# Fitting an antibody to a mixed polar and hydrophobic surface

How does one binder accommodate charged side chains, exposed backbone and greasy patches all at once? Polar groups need partners when they give up water, while nonpolar ones need a close fit. That is the problem an antibody Fv faces on our target, a putative pterin-4-alpha-carbinolamine dehydratase from Flavobacteriia.

Here is the target: MEKLTEVQIAEKLKALPHWTFADGYLVSTFQFNDFKECFSAMSRIAFECESHGHHPDWSNRYNRLLIKLITHDAKGVTQKDFDLAGSIEECMISKG

And the starting antibody: VH: EVQLQQSGPELVKPGASVKVSCKASGYTSTSYIIYWVKQNHGESLEWIAYIDSDFDVSFYNQKFQGKATVTLDKSSSTAFMHLNSLTSEDSAVYYCARDELDGNFWGQGTLVTVSA VL: QAVVTQESALTTSPGETVTLTCRSSTGKIGEETNINWVQEKPDHLFSGLIGVANKRFPGVPARFSGSLTGDKAVLTITGAQTEDEAIYFCALGFGNIVVFGGGTKLTVL

A model of the two together, with the target as the first chain:
Amino acid sequence: MEKLTEVQIAEKLKALPHWTFADGYLVSTFQFNDFKECFSAMSRIAFECESHGHHPDWSNRYNRLLIKLITHDAKGVTQKDFDLAGSIEECMISKG
Amino acid sequence: EVQLQQSGPELVKPGASVKVSCKASGYTSTSYIIYWVKQNHGESLEWIAYIDSDFDVSFYNQKFQGKATVTLDKSSSTAFMHLNSLTSEDSAVYYCARDELDGNFWGQGTLVTVSA
Amino acid sequence: QAVVTQESALTTSPGETVTLTCRSSTGKIGEETNINWVQEKPDHLFSGLIGVANKRFPGVPARFSGSLTGDKAVLTITGAQTEDEAIYFCALGFGNIVVFGGGTKLTVL
């Protein structure tokens, strides 16, 4: 899996306006109504991660969720990270 | 009981930079988010950026990427916003807002005037 | 980027119930959407009224309540008072993006 350049990342981020590139990661945060809703979202995301064979570095504090994506074997962001970010976004929309 | 005190008004020339401070006092939470907001001509509000104290990450409105830089000094409970390369379109009142689980508190605003 | 729409102005009388609405151009407002209501009183006095899960912040009068009806966020003032004359903004959070509505000027005559 090839590491993307910052130019390539910037172009691909146009399709993911809720995500940014920072410190070598694709990063987003989400805020939910409470812990139960946050954990429910994390559970749905976990199924997508298993399907992709790719997993985030993430943190949760009560109703807030930080998600950071990187491809460790490539030592950078790859298309795998963008594919997973897209699936995570779809998890959030379909809950609606 | 949280109070936010912003730095005073700035009158500057085009091309200059300003740094706005926002100091929290009172009984504060250690878990909070600082938002920076632009109010154009006393009317509309526009989100500039926020910084999350727990995750130590900041996010920017795409419109202000490269224009604004936000930082947080947790030890002094002071947030900062740096605006560079100012033009007359940057003349506005700028607010900080502190969002805690049990409160949403706003500073008094900082007037920035960019005049040739 | 989403556009957030509010009524530009509303007029009510003391004691009446008034509702303010907030809509997103992208359609639905879901559980992942962080909805906040903020009041601006004269001389640029901003205060948060309603936050996550339509929770009223401490010290905010009980006449203010937030709700989600269909595809819009709603702020209801039950028994409006003359001191409620203000501009009311909704702010919608979508992931790491925040968008303010244009604000509703409420007049209480």
């Amino acid at each position: 899996m090839e590491k993307l350049t910052e130019v390539q990342i910037a172009e691909k981020l146009k399709a993911l306006p809720h995500w940014t590139f920072a410190d070598g990661y694709l990063v987003s945060t989400f805020q939910f109504n409470d812990f139960k809703e946050c954990f429910s979202a994390m559970s749905r995301i976990a199924f997508e991660c298993e399907s992709h064979g790719h997993h985030p570095d993430w943190s949760n504090r009560y109703n807030r969720l930080l998600i950071k994506l990187i491809t460790h074997d490539a030592k950078g962001v790859t298309q795998k990270d963008f594919d997973l970010a897209g699936s995570i976004e779809e998890c959030m929309i379909s809950k609606g | 009981e949280v109070q936010l005190q912003q730095s005073g008004p700035e009158l500057v020339k085009p091309g200059a930079s300003v740094k706005v401070s926002c100091k929290a006092s009172g009984y504060t939470s250690t878990s909070y988010i600082i938002y920076w907001v632009k109010q154009n001509h006393g009317e509309s509000l526009e989100w500039i950026a926020y910084i999350d104290s727990d995750f130590d990450v900041s996010f920017y409105n795409q419109k202000f990427q490269g224009k604004a830089t936000v930082t947080l000094d947790k030890s002094s409970s002071t947030a900062f916003m740096h605006l560079n390369s100012l033009t007359s379109e940057d003349s506005a009142v700028y607010y900080c807002a502190r969002d805690e689980l049990d409160g949403n508190f706003w500073g008094q605003g900082t007037l920035v005037t960019v005049s040739a | 980027q989403a556009v957030v729409t509010q009524e530009s102005a509303l007029t009510t009388s003391p004691g009446e119930t008034v509702t303010l609405t907030c809509r997103s151009s992208t359609g639905k407002i879901g559980e992942e959407t962080n909805i906040n209501w903020v009041q601006e009183k004269p001389d640029h006095l901003f205060s948060g009224l309603i936050g996550v899960a339509n929770k009223r912040f401490p010290g905010v009068p009980a006449r203010f309540s937030g709700s989600l009806t269909g595809d819009k966020a709603v702020l209801t003032i039950t028994g409006a008072q003359t001191e409620d004359e203000a501009i009311y903004f909704c702010a919608l959070g979508f992931g790491n993006i925040v968008v303010f509505g244009g604000g509703t000027k409420l007049t209480v005559l």

Every structure and binding effect here is a model's informed guess, not a measurement. HC and LC mark the antibody's heavy and light chains, each numbered sequentially; residues without a chain label are the target's. Each mutant is built on the reference, the best design so far.

## HC F59→L, LC E32→D

HC F59 rests on V27 and T29, and LC E32 on M92. These substitutions keep predicted affinity at baseline. The leucine meets T20 and V27, and the aspartate F32 and M92, apparently an even trade.

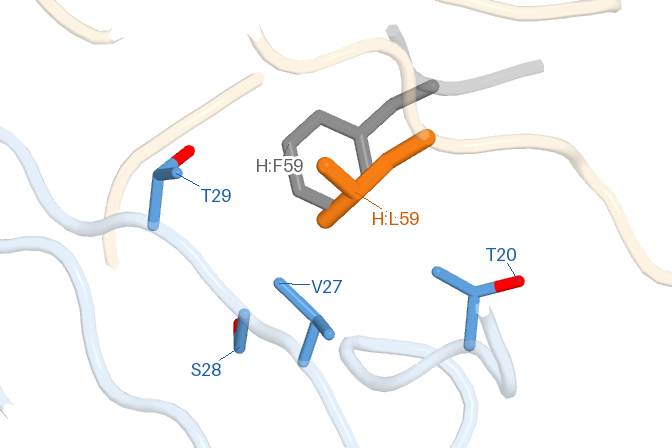
HC F59→L beside T20, V27 and T29, with the old side chain gray, the new orange and target residues blue. Here and below, any dashes link polar atoms that lie close in one sampled model; the discussion ignores those that don't recur across predictions.

## HC D52→E, LC E31→D

These acids pair with R64 and K95, respectively. Predicted binding is tentatively unchanged. The longer acid keeps R64 and hydrogen-bonds to T29, perhaps offsetting the shorter one's loss of K95.

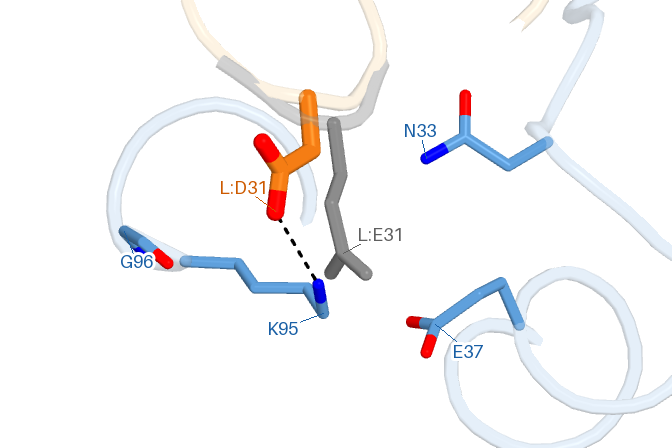
LC E31→D with target N33, E37 and K95.

## HC Y50→L, HC L101→Y

HC Y50 hydrogen-bonds to T29, and HC L101 leans on Y62. The model expects binding to hold. The T29 bond goes and the Y62 contact stays; a new salt bridge from LC E31 to R44 may compensate.

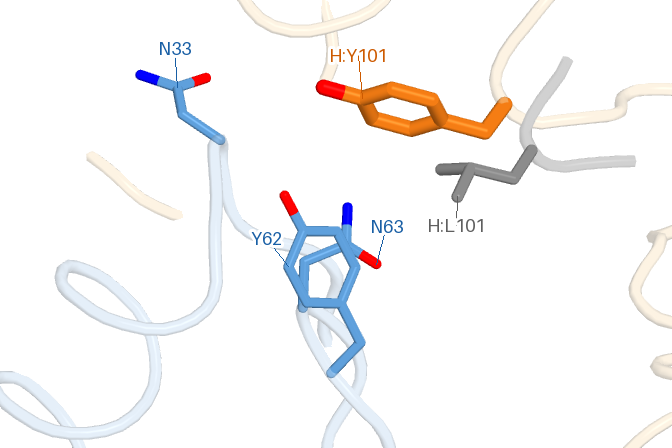
HC L101→Y near target Y62.

## HC D54→Q, HC F55→R, LC V52→W

HC D54 pairs with R61 and R64, HC F55 covers the strands carrying them, and LC V52 touches Q31. Predicted affinity goes down sharply. No reliable pose emerges, so we can only suspect repulsion from removing an acid and adding arginine beside arginines.

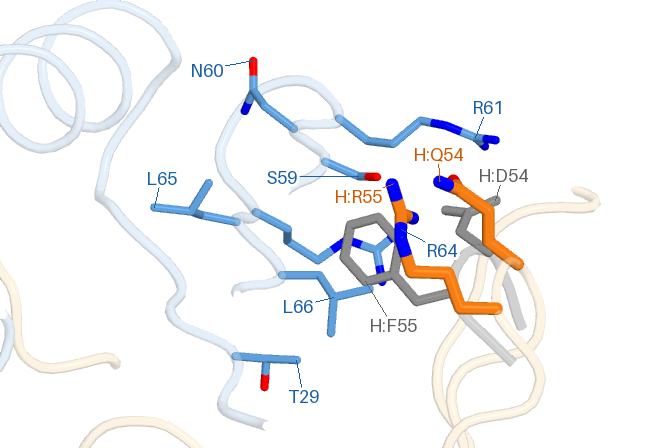
HC F55→R and D54→Q, overlaid on the reference pose, near target R61, R64 and L66.

## LC E31→K, LC E32→Y

The glutamates contact K95 and M92, respectively. The model flags a possible affinity gain, and this mutant replaces the start as our reference. The lysine pairs with E37, while the tyrosine lies against F32, A41 and M92. A ring plausibly suits that greasy patch, but we cannot credit either substitution alone.

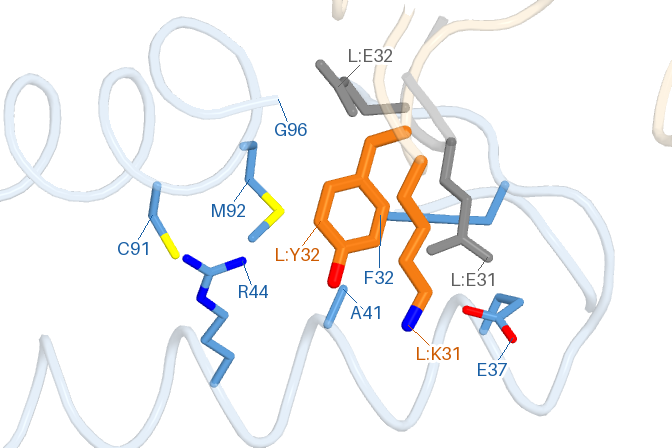
LC E31→K and E32→Y among target F32, E37, A41 and M92.

## HC S31→Y, LC A53→G

HC S31 hydrogen-bonds to R64, and LC A53 touches N33. Computed binding seems unchanged. The tyrosine only grazes R64, but the glycine's backbone bonds to N33, possibly balancing the loss.

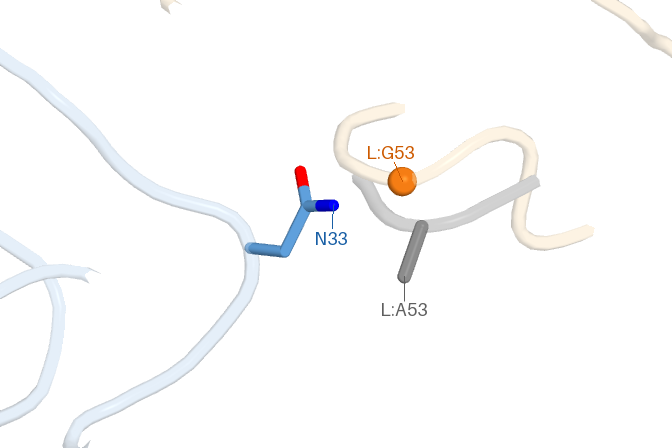
LC A53→G beside target N33.

## HC F55→A, HC D99→S, LC Y32→W

HC F55 spans the strands around R61 and L66, HC D99 has no stable partner, and LC Y32 covers F32, A41 and M92. The model expects binding to hold. Alanine gives up the strand contacts, serine stays unengaged, and tryptophan adds R44. The pose shifts, and new hydrogen bonds to T29 and Q31 may cushion the loss.

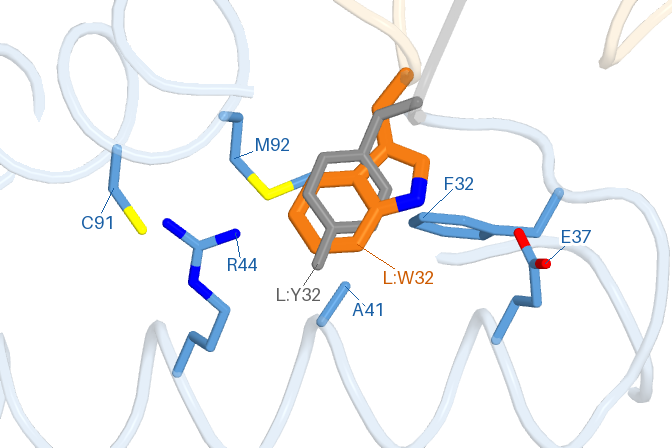
LC Y32→W among target F32, R44 and M92.

## HC S31→F, LC G30→T, LC A53→S

HC S31 bonds to R64, LC G30 has no lasting contact, and LC A53 meets N33. Predicted affinity goes down. The phenylalanine only skims R64, the threonine finds no partner, and the serine keeps N33. Since the mutant with HC S31→Y tolerates losing the same bond, the contacts leave this unexplained.

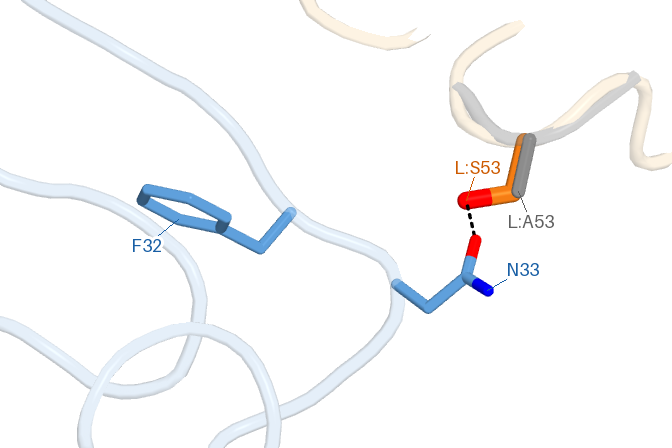
LC A53→S near target F32 and N33, with the reference overlaid on the new pose.

## HC D54→T, HC F55→Y

Here the acid pairs with R61 and R64, and the ring lies across their strands. Relative to the reference, the substitutions lower predicted affinity. Threonine hydrogen-bonds to R64, and tyrosine retains only L66. Losing salt bridges and packing together is the likely cost.

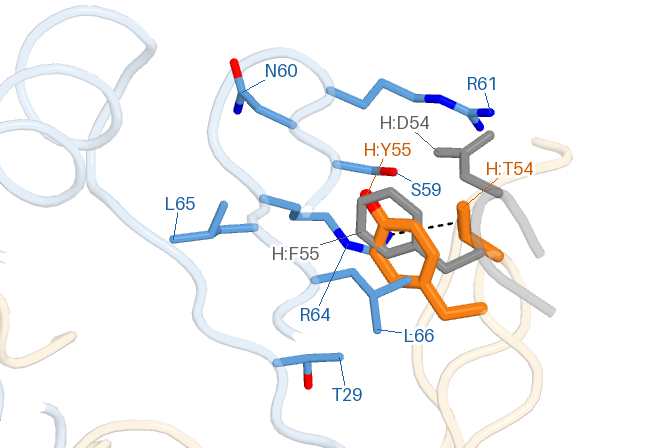
HC D54→T and F55→Y near target R61, R64 and L66.

## HC S31→P, LC F94→Y, LC N96→R

HC S31 bonds to R64, both LC residues to H18, and LC N96 also to T29. Predicted binding is tentatively the same. Tyrosine adds F30, M92 and a bond to E89, and arginine runs along P17 to T20. Those gains may offset the lost R64 and T29 bonds.

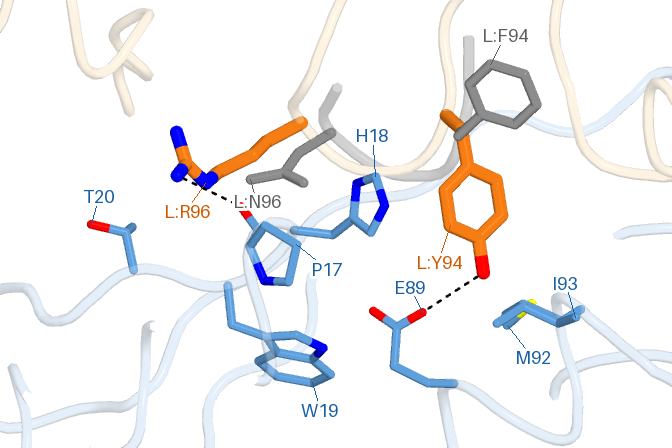
LC F94→Y and N96→R with target H18, W19, E89 and M92.

## HC I33→L, LC Y32→E, LC F94→V

HC I33 brushes Q31 and R64, LC Y32 covers the F32 patch, and LC F94 bonds to H18. The model expects no change in binding. Leucine remains peripheral, and valine keeps the bond, which uses its backbone. Glutamate finds M92, I93 and S94, suggesting a ring is optional here.

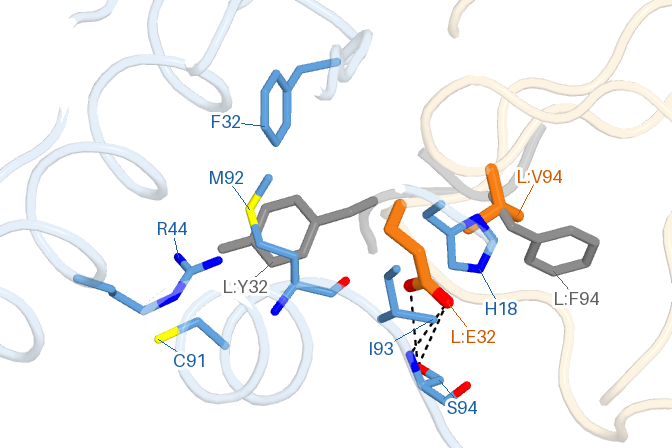
LC Y32→E and F94→V near target H18, M92, I93 and S94.

## LC Y32→L, LC N96→H

LC Y32 touches F32, A41 and M92, while LC N96 bonds to H18 and T29. Modelled affinity holds steady. Leucine keeps F32 and M92, and histidine keeps H18 while adding W19 and T20. The bridge from LC K31 to E37 disappears, so it seems dispensable here.

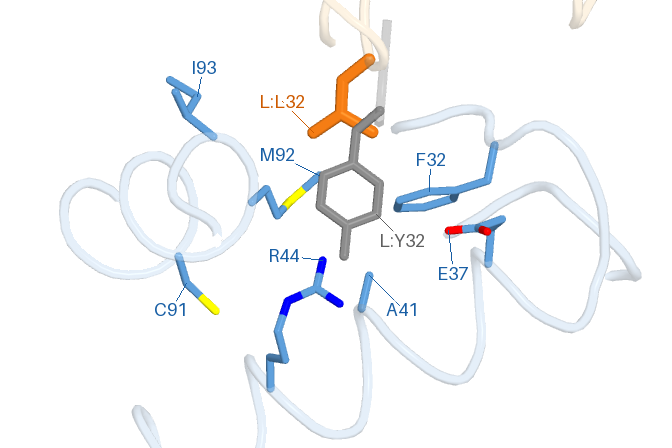
LC Y32→L among target F32, A41 and M92.

## HC L101→R, LC K31→F, LC Y32→W

The original residues meet Y62, E37 and the F32 patch, respectively. The model flags a possible affinity loss. Arginine keeps Y62, phenylalanine loses the salt bridge, and tryptophan moves to F30, E89 and M92. Tryptophan is tolerated in another mutant, so its companions or the combination may be responsible.

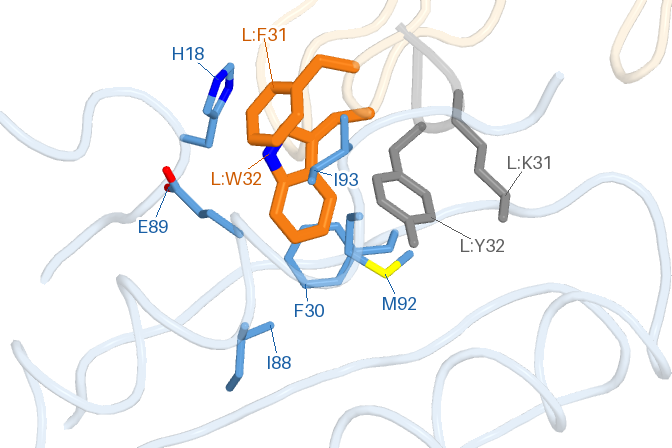
LC K31→F and Y32→W near target F30, E89 and M92, with the reference overlaid on the new pose.

## HC D54→L, HC F55→W

We return to the acid and ring facing R61 and R64. These substitutions leave predicted affinity at baseline. Leucine lies against both arginines, and tryptophan covers T29, R64, L65 and L66. Arginine has a hydrocarbon stem, so packing may stand in for charge pairing.

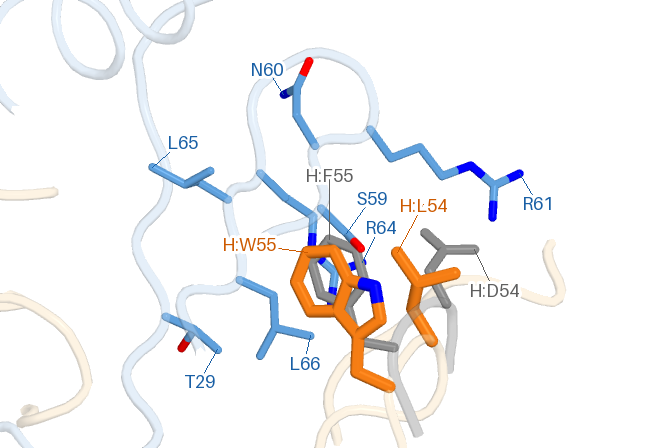
HC D54→L and F55→W near target T29, R61, R64 and L66.

## HC F55→I, LC I97→S

HC F55 spreads over the strands, and LC I97 rests on P17 and H18. Computed binding appears greatly reduced. The new isoleucine reaches only L66, and serine scarcely meets P17. Thinning both patches at once may explain the drop.

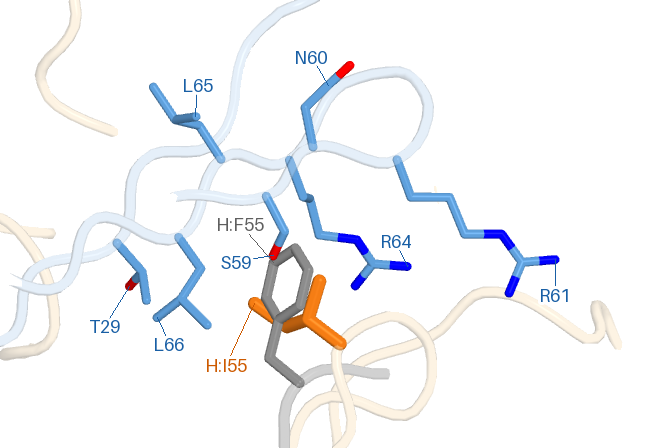
HC F55→I with target R61, R64 and L66.

## HC Y35→T, HC D54→S, LC Y32→F

HC Y35 grazes Q31, HC D54 pairs with the arginines, and LC Y32 covers the F32 patch. The model expects binding to fall. Threonine has no partner, and phenylalanine loses A41. Serine still contacts both arginines but offers neither charge nor bulk, a plausible cost.

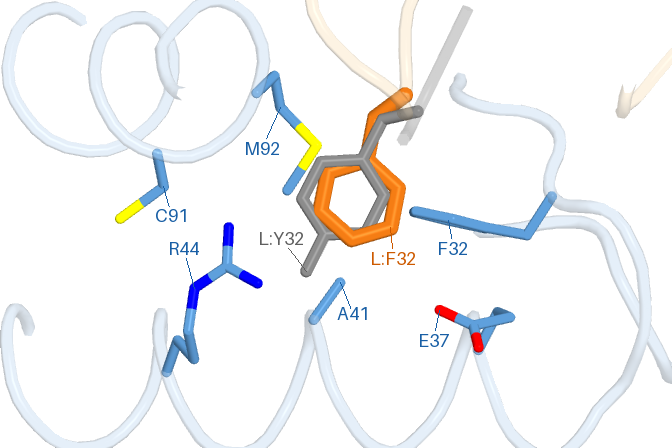
LC Y32→F among target F32, A41 and M92.

## HC Y32→F, LC N34→I, LC G95→L

HC Y32 has no stable contact, LC N34 touches Q31, and LC G95 only brushes T29, F30 and I93. Predicted affinity goes up sharply, and this mutant becomes the reference. The leucine nestles against H18, F30, F32 and M92, and its backbone bonds to that of Q31. The isoleucine adds target F32, while HC F32 stays unengaged. Filling a largely hydrophobic space is the likely reason, though no substitution is tested alone.

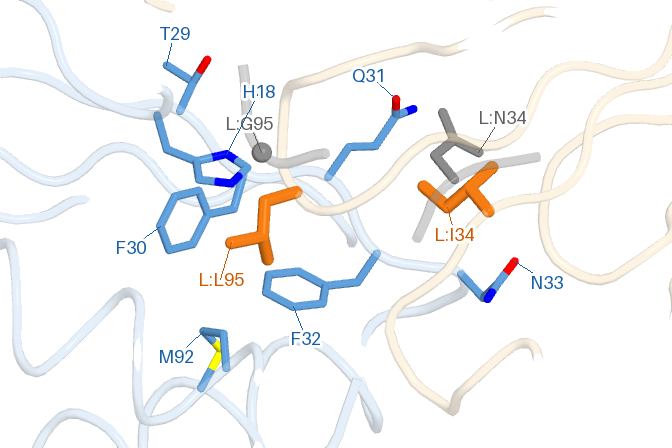
LC G95→L and N34→I among target H18, F30, Q31, F32 and M92.

## What this target wants

The best design carries HC Y32→F and LC E31→K, E32→Y, N34→I and G95→L, and is predicted to bind far better than the start.

Here is its sequence: VH: EVQLQQSGPELVKPGASVKVSCKASGYTSTSFIIYWVKQNHGESLEWIAYIDSDFDVSFYNQKFQGKATVTLDKSSSTAFMHLNSLTSEDSAVYYCARDELDGNFWGQGTLVTVSA VL: QAVVTQESALTTSPGETVTLTCRSSTGKIGKYTIINWVQEKPDHLFSGLIGVANKRFPGVPARFSGSLTGDKAVLTITGAQTEDEAIYFCALGFLNIVVFGGGTKLTVL

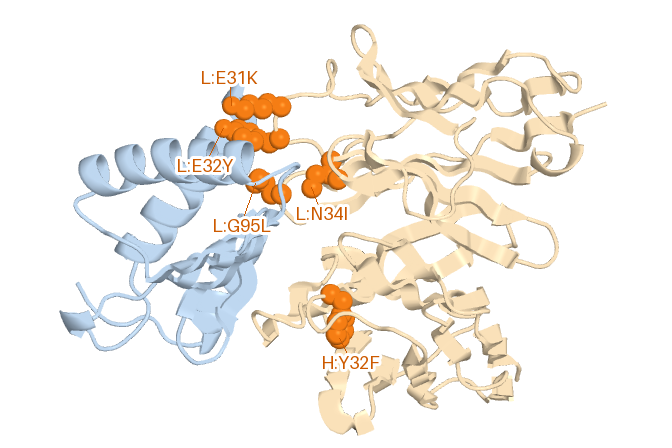
The final complex, with the target pale blue, the antibody pale orange and substituted side chains as orange spheres.

The predictions favor covering the hydrophobic surface around F30, F32 and M92, with leucine at LC 95 and isoleucine at LC 34 alongside backbone pairing to Q31. Tyrosine fits at LC 32, although that position accepts varied chemistry. Near P17 and H18, they favor a hydrogen-bond donor at LC 96 and a hydrophobic residue at LC 97.

Facing R61 and R64, the favored arrangement is acids at HC 52 and 54 beside a broadly seated ring at HC 55; leucine with tryptophan at the latter two positions does about as well. The predictions discourage combinations that put a neutral polar residue at HC 54, bring positive charge to HC 55, or strip packing from HC 55 and LC 97 together.